# Reading a Binder Interface on Cytidylate Kinase

The target is cytidylate kinase from Candidatus Woesearchaeota archaeon.

Target sequence: MIITISGKPGTGKSSIAKRLAEKLHLKHYSTGDLMRQMAIERKMSLIQLSELAQKDPEIDRELDERQKKLGKTEDNFVIDARIAFHFIPKSIKIYCDANMDTAAQRVFKSKRNEEKLPSVNATKKELAKRIASEKMRYKKYYGVDYYDTKNYDLIIDTNGVTVEDMVKTVLDFLKEKKLIKGK

Starting binder sequence: QSIEDMSPEGQLYYFLLTMWERFLRRLEAGEDDESSEDEDNSEEAREHRQRARLYQLELLDELEEQ

Backbone model:
Amino acid sequence: MIITISGKPGTGKSSIAKRLAEKLHLKHYSTGDLMRQMAIERKMSLIQLSELAQKDPEIDRELDERQKKLGKTEDNFVIDARIAFHFIPKSIKIYCDANMDTAAQRVFKSKRNEEKLPSVNATKKELAKRIASEKMRYKKYYGVDYYDTKNYDLIIDTNGVTVEDMVKTVLDFLKEKKLIKGK
Amino acid sequence: QSIEDMSPEGQLYYFLLTMWERFLRRLEAGEDDESSEDEDNSEEAREHRQRARLYQLELLDELEEQ
Repeated sequence: MIITISGKPGTGKSSIAKRLAEKLHLKHYSTGDLMRQMAIERKMSLIQLSELAQKDPEIDRELDERQKKLGKTEDNFVIDARIAFHFIPKSIKIYCDANMDTAAQRVFKSKRNEEKLPSVNATKKELAKRIASEKMRYKKYYGVDYYDTKNYDLIIDTNGVTVEDMVKTVLDFLKEKKLIKGK
Repeated sequence: QSIEDMSPEGQLYYFLLTMWERFLRRLEAGEDDESSEDEDNSEEAREHRQRARLYQLELLDELEEQ
């Protein structure tokens, strides 16, 4: 069983992916995990790898190929990455969605944001620019619109729900599809 | 708080956020991803830098969920 999880920024995509992998006894991968692995193999930091990726087209090509290779050579994992569904066509494809207010609230409250924007509204504006930029570039470079619900087998509305609620929704879907046993 | 006092992941987050904000300002100003003196300004190199930012944004988003 291979599950791919995509979603907008601020939807809790990584939290759902990790918890789902625990419940189903699957391995968990993220884009960050793939980048950390590559950085270790190249004997550099993630900052150094990110700087190198600006100059060397092979970094992104390798990250694309690692996702394709995972889908061909491994089984029993969850991967949370923006377009992993595109690289692993046989996966069960899940999309996490939230409205912009929910997403901005989650990002604004992030422990990682040491220099917070002055408000949730400012965070919302920056997030909207980030999403618009991503949409255009994924379409241009991969021919993919990851916001298109037609890409996915299950859409999770993350507004006003817990990670446990979201995982239950996935488990119920998998049971309905006879992909796991009932209960 | 200074950058040097941050954890390695905090330093990474600050790096990615700063890089993204600089890129966005260039695009909004109508600049064609204007590079420093050390960057290749060919059409191919500019397009590659724009593509490369997608994985950087994914990593930024992942860090913001933690």

Every structure and outcome here is computed from predicted interfaces; none has been measured.

## Step 1: L12I, R51L and L60E

The starting design is the first reference. In its first helix, L12 packs on the target's L46 and I47. In its second, R51 packs on target Y141 and L60 on target R130. What happens when all three change, with L60 becoming acidic?

Result: the design scores far below the reference, which stays in place. The predicted complex is no longer placed reliably, so there are no new contacts to interpret. The contacts cannot say which mutation matters most.

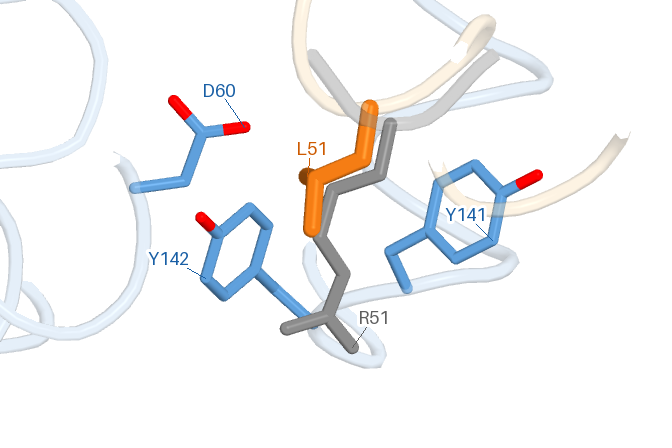
Close-up of R51L near target D60, Y141 and Y142, with the old side chain gray, the new one orange and the target's residues blue. Only one of the repeated predictions is pictured each time, with dashes for its possible hydrogen bonds; the text counts only contacts that most of the models share.

## Step 2: Y13L and E28L

Both positions are in helix 1. Y13 packs on target R112, and E28 forms a salt bridge with target K129. What does leucine do at each?

Result: this version scores below the reference, which is kept. L13 makes only slight contact with target E115, while L28 still packs on K129 but has no charge to pair with it. Losing that charge pair and the tyrosine's packing probably both hurt, though their shares can't be separated.

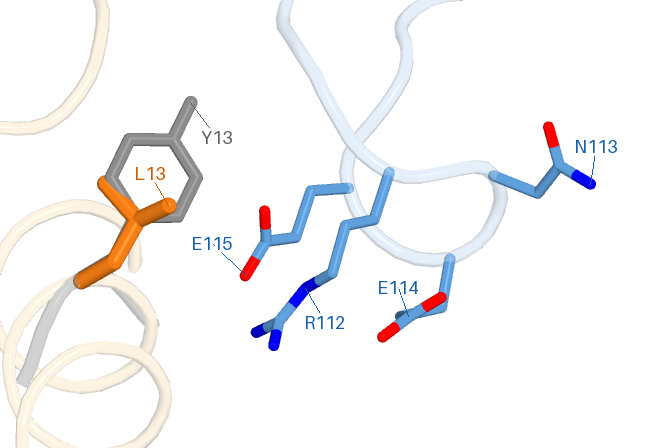
Close-up of Y13L near target R112, N113, E114 and E115.

## Step 3: F23Q, E62L and E65A

F23, in helix 1, packs on target R137. In helix 2, E62 hydrogen-bonds to target S30 and the backbone of G32 and pairs with R36, though it sits near acidic D33 and D80. E65 packs on target G12 and K13 and bonds to the backbone of K13 and S14. Can these positions do without the aromatic ring and the two acids?

Result: the trio scores below the reference, so nothing is carried forward. Q23 hydrogen-bonds to R137, but L62 has only light contacts and A65 packs only on target G10. A likely reason is that neither leucine nor alanine can replace a glutamate's polar bonds.

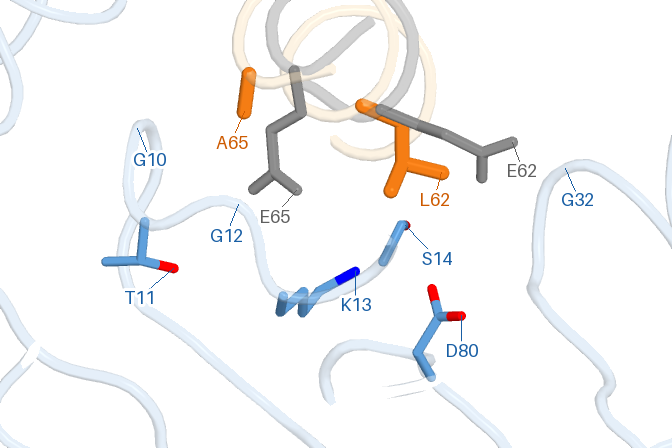
Close-up of E62L and E65A near target G10, T11, G12, K13, S14, G32 and D80.

## Step 4: D61Y and E64Q

In helix 2, D61 packs on target P9 and forms salt bridges with R82 and R130, with E134 close by as an unfavorable like charge. E64 pairs with R130, and its own backbone bonds to target S110. How much depends on these two negative charges?

Result: the pair scores about level with the reference, which remains. Y61 packs on P9 and R82, and Q64 hydrogen-bonds to target E115. Packing and a new polar bond may make up for the lost charge pairs.

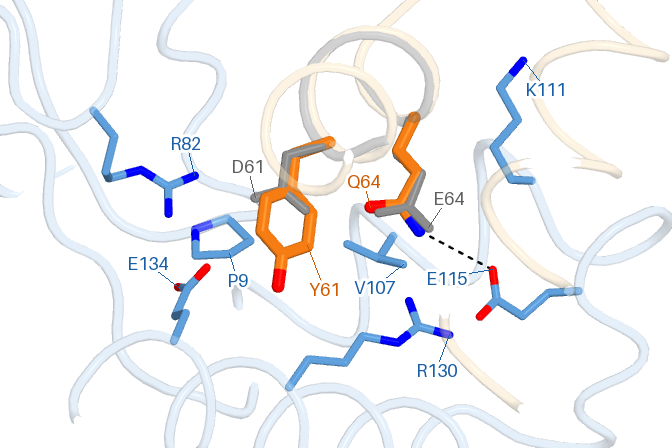
Close-up of D61Y and E64Q near target P9, R82, V107, K111, E115, R130 and E134.

## Step 5: L54F and L59F

L54 packs on target E134, R137, Y138 and Y142, and L59 on target M35. Both are in helix 2. Does a larger, aromatic side chain suit these spots?

Result: the double mutant scores below the reference, and the leucines stay. Yet F54 packs on R137, Y138, Y141 and Y142, and F59 reaches G32, M35, R36 and L46. The contacts don't explain the drop; added bulk may carry a cost they don't show.

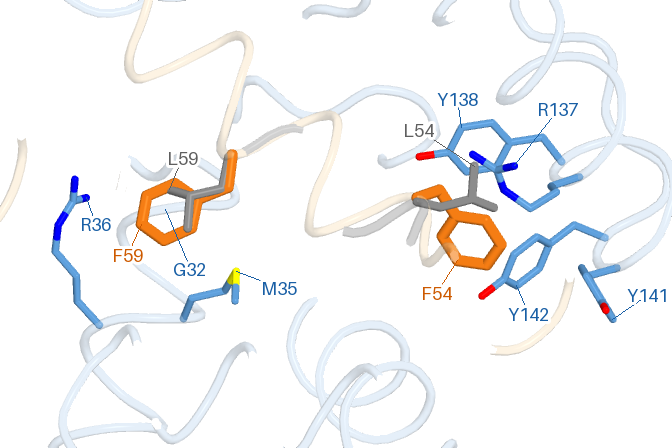
Close-up of L54F and L59F near target G32, M35, R36, R137, Y138, Y141 and Y142.

## Step 6: L27S, H48L and Q56N

L27, in helix 1, only grazes target R137. In helix 2, H48 bonds to the backbone of target A53 and D56 and packs on D56 and P57, while Q56 bonds to Q54 and the backbone of S50. What follows from changing all three?

Result: the score is about the same as the reference's, and the reference holds. S27 has no steady contact, L48 keeps only the packing on P57, and N56 bonds to S50 and Q54. The contacts kept or gained at N56 may offset the polar bonds lost at position 48.

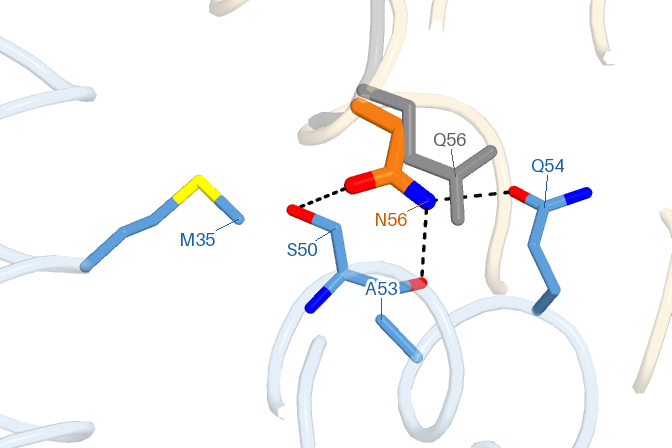
Close-up of Q56N near target M35, S50, A53 and Q54.

## Step 7: L63E and E64K

L63 lies near the end of helix 2, lightly touching target R36. Next to it, E64 pairs with target R130 and bonds through its backbone to S110. What if the first becomes acidic and the second basic?

Result: the design falls below the reference, which is retained. E63 gains a salt bridge with R36, and K64 gains one with target E115, but K64 also sits near R130. That like-charge contact, in place of a salt bridge, is a plausible cause.

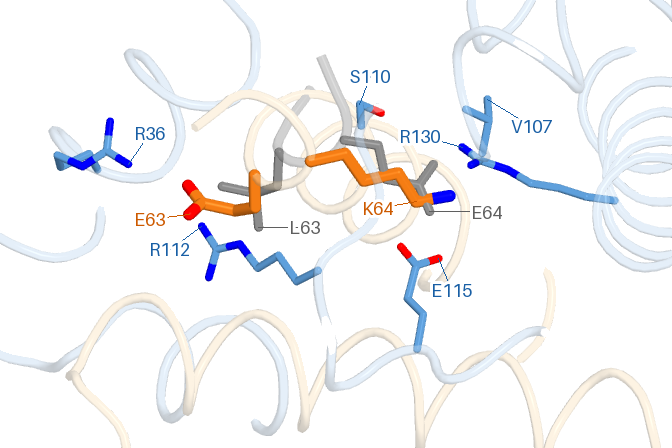
Close-up of E64K and L63E near target R36, V107, S110, R112, E115 and R130.

## Step 8: L24F, L60V and E65R

L24, in helix 1, packs on target K129. L60, in helix 2, packs on target R130, and E65 packs on G12 and K13 and bonds to the backbone of K13 and S14. Do a larger, a smaller and an oppositely charged side chain serve as well?

Result: the combination scores below the reference, so all three are dropped. F24 packs on K129 and R130, but V60 only lightly touches R130, and R65 has just a slight contact with S110. A positive charge probably suits the surroundings of target K13 poorly.

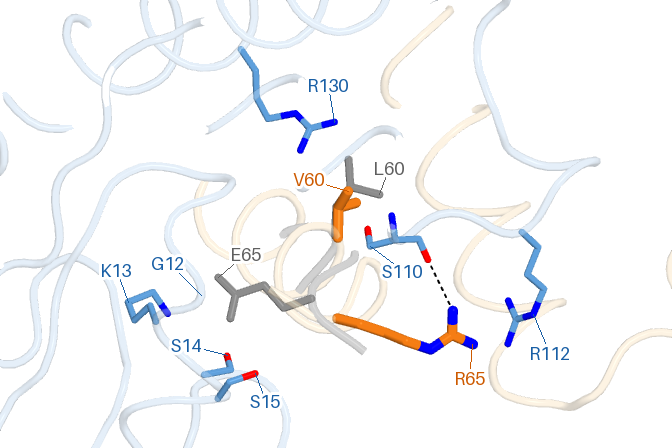
Close-up of E65R and L60V near target G12, K13, S14, S15, S110, R112 and R130.

## Step 9: L24K and Y55H

L24 packs on target K129. Y55, in helix 2, packs on target T31, D60 and L63 and hydrogen-bonds to D64 and Q67. Can a lysine and a smaller ring take over?

Result: there is no clear change in score, and the reference stands. K24 forms a salt bridge with target E126. H55 still packs on D60 and L63 and bonds to D64, but loses T31 and Q67. The new charge pair may balance those losses.

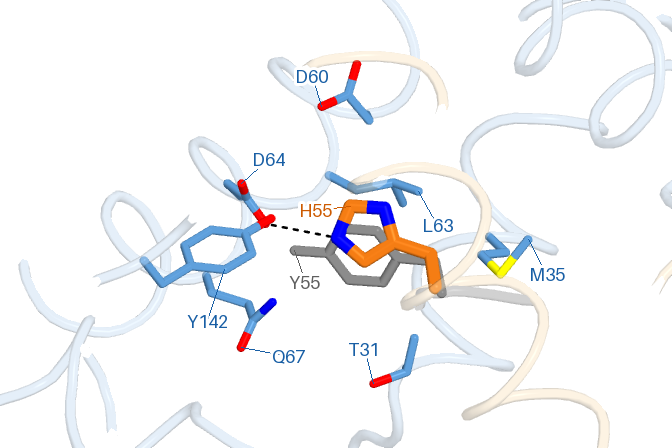
Close-up of Y55H near target T31, M35, D60, L63, D64, Q67 and Y142.

## Step 10: F15Y and E21R

Both mutations are in helix 1. F15 packs on target I47, S50 and E51, whereas E21 has no steady contact. What do a hydroxyl and a reversed charge bring?

Result: the pair scores above the reference and becomes the new one. Y15 still packs on I47 and E51. R21 forms salt bridges with target E115 and E126, bonds to E115's backbone and packs on L117. Its positive charge suits this acidic patch, a likely source of the gain, although F15Y is not tested alone.

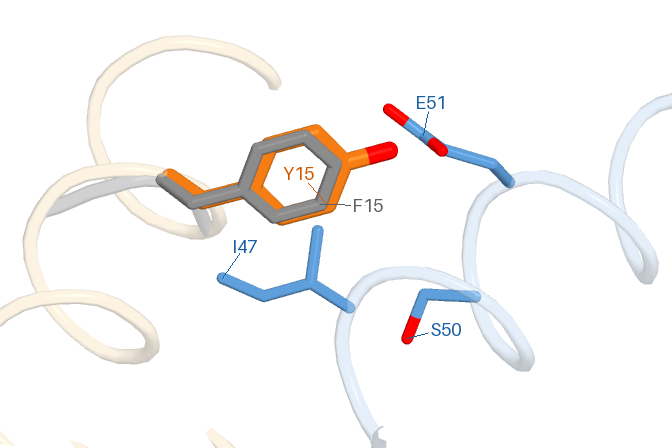
Close-up of F15Y near target I47, S50 and E51.

## Step 11: Q50S and L54I

The reference now carries Y15 and R21. In helix 2, Q50 packs on target Y141, and L54 packs on E134, R137, Y138 and Y142. What do a shorter polar residue and a branched one do here?

Result: this design scores above the reference and replaces it. S50 packs on and hydrogen-bonds to Y141, and its backbone bonds to R137. I54 packs on R137, Y138, Y141 and Y142. The compact serine may fit well beside Y141, but the two effects can't be separated.

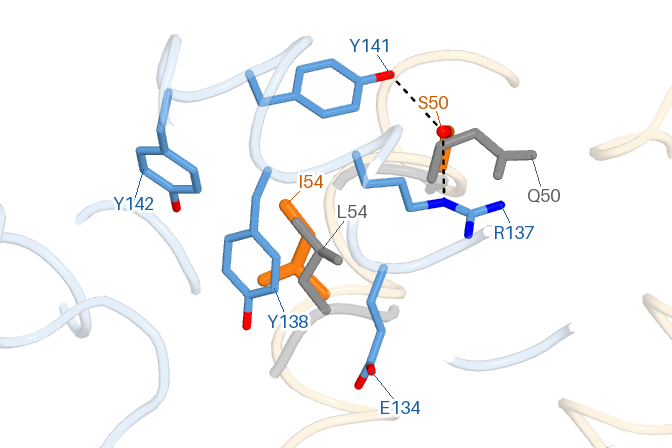
Close-up of L54I and Q50S near target E134, R137, Y138, Y141 and Y142.

## Step 12: L27M, D32E and H48Q

L27 in helix 1 and D32 in the loop have no steady target contact. H48, in helix 2, packs on target P57. Do two conservative swaps and a glutamine matter?

Result: the trio scores above the reference and is carried forward. M27 and E32 still have no steady contact, while Q48 packs on K55 and P57 and bonds to A53's backbone. That added polar bond may help, but no mutation is tested alone.

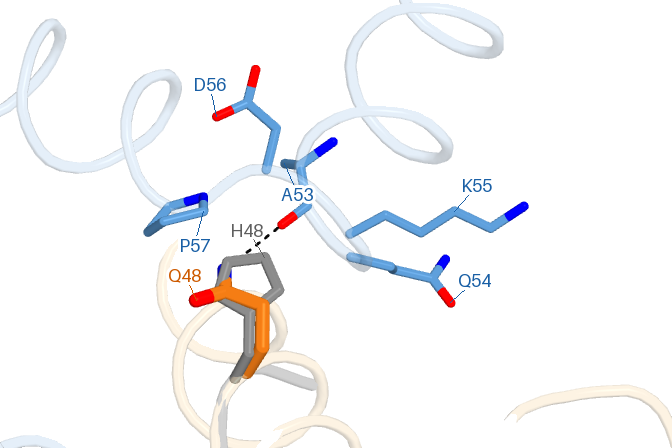
Close-up of H48Q near target A53, Q54, K55, D56 and P57.

## Step 13: Y14H, L17R and L24E

These helix 1 residues line the target's acidic patch: Y14 and L17 pack on E115, and L24 on E126 and K129. Is there room for more charge?

Result: the score is about level, leaving the reference unchanged. H14 hydrogen-bonds to E115, R17 pairs with E126 but sits near R130, and E24 pairs with K129. Meanwhile, R21 loses several contacts, perhaps because R17 competes for the same acids.

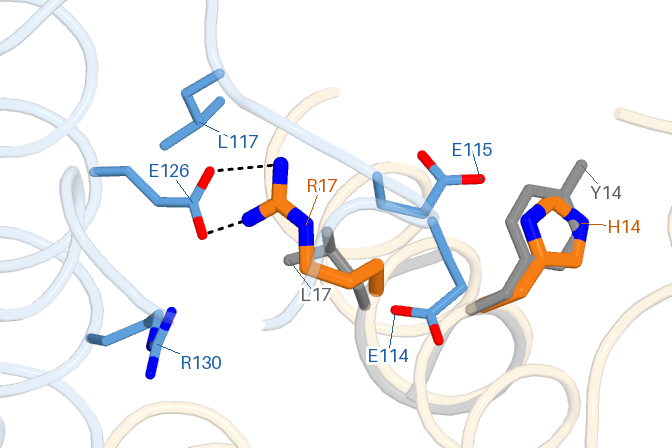
Close-up of L17R and Y14H near target E114, E115, L117, E126 and R130.

## Step 14: L17R and F23V

L17 packs on target E115, and F23 lightly touches S133 and R137. What does arginine do with this different partner?

Result: the design roughly ties with the reference, which remains. R17 forms a salt bridge with E115 and bonds to its backbone, while V23 barely contacts R137. R21 loses its own bond to E115's backbone, so the new contact may be partly redundant.

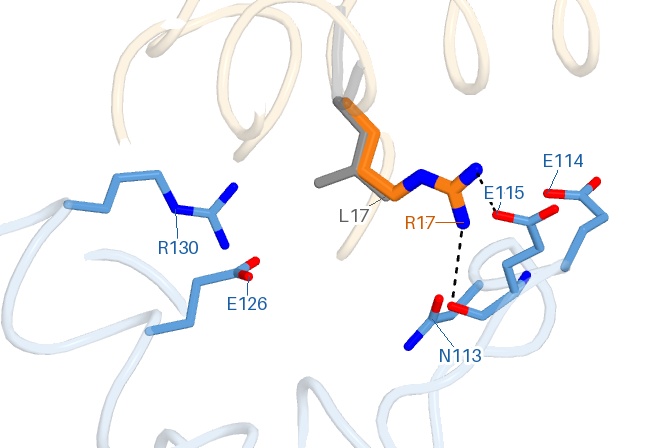
Close-up of L17R near target N113, E114, E115, E126 and R130.

## Step 15: S50D and E65V

S50 bonds to target R137 and Y141. E65 packs on G12 and bonds to S14 and to the backbone of G12, K13 and S14. Does an acid suit the first position, and a greasy residue the second?

Result: the score is close to the reference's, and the reference stays. D50 gains a salt bridge with R137 and keeps a bond to Y141. V65 packs on G10, R106 and V107 but gives up the polar bonds. The two changes may offset each other.

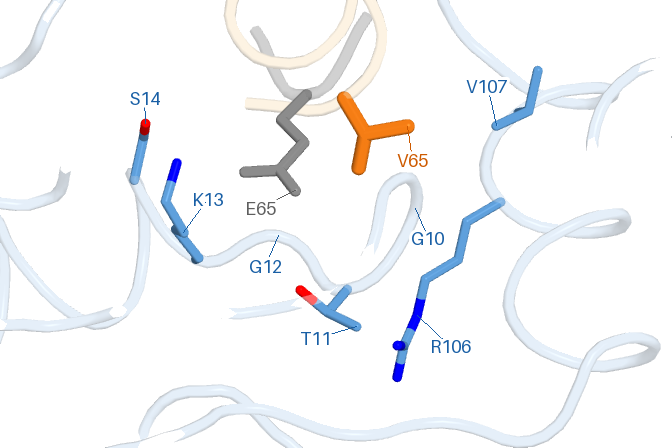
Close-up of E65V near target G10, T11, G12, K13, S14, R106 and V107.

## Step 16: G10E and L17R

G10, early in helix 1, lightly touches target R112 and E114, and L17 packs on E115. What do these two charged residues add?

Result: the score barely differs from the reference's, so neither is adopted. E10 makes only light contact with R112, and R17 forms a salt bridge with E115. With R21 already serving the acidic patch, another arginine may add little.

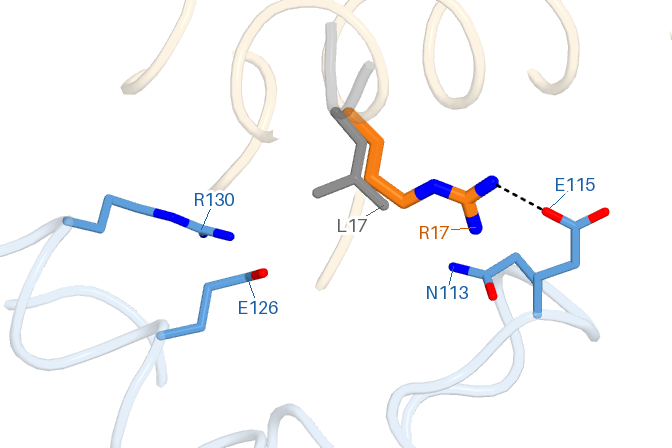
Close-up of L17R near target N113, E115, E126 and R130.

## The best design

The reference from step 12 is the overall best, predicted to score far above the starting design. It carries F15Y, E21R, L27M, D32E, H48Q, Q50S and L54I.

Final binder sequence: QSIEDMSPEGQLYYYLLTMWRRFLRRMEAGEEDESSEDEDNSEEAREQRSRARIYQLELLDELEEQ

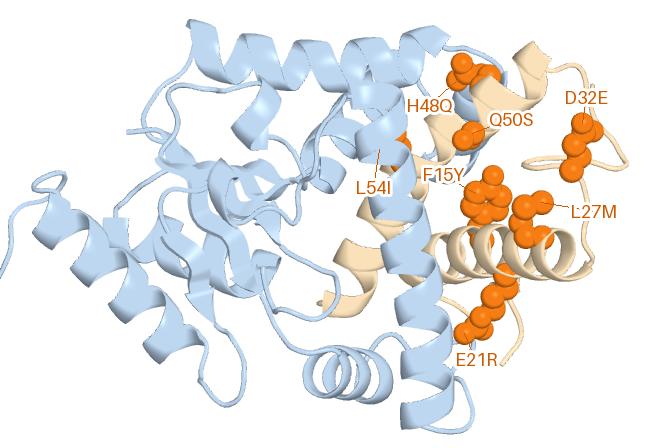
The whole final complex, with the target pale blue, the binder pale orange and the side chains that differ from the start shown as orange spheres.

## What this target wants from a binder

The predictions favor two helices with different chemistry. On helix 1, position 21 wants a positive charge facing target E115 and E126. A second arginine at 17 brings no clear gain in any of its three pairings. Position 15 accepts an aromatic residue beside I47 and E51, and E28 is worth keeping opposite K129.

On helix 2, the predictions favor a small polar residue at 50 and isoleucine at 54, beside R137 and the target's tyrosines, and glutamine at 48, near A53 and P57. Acids at 58, 61, 62, 64 and 65 face the target's basic residues or its polar loop and strand groups. They are not equally strict: D61Y with E64Q holds level, as does E65V with S50D, whereas designs containing E64K or E65R score lower.

What to avoid, then, is a positive charge near R130 or K13, an acid at L60, and extra bulk at 54 and 59 together. Most of these mutations are tested in company, so each lesson is a lead to test singly, not a rule.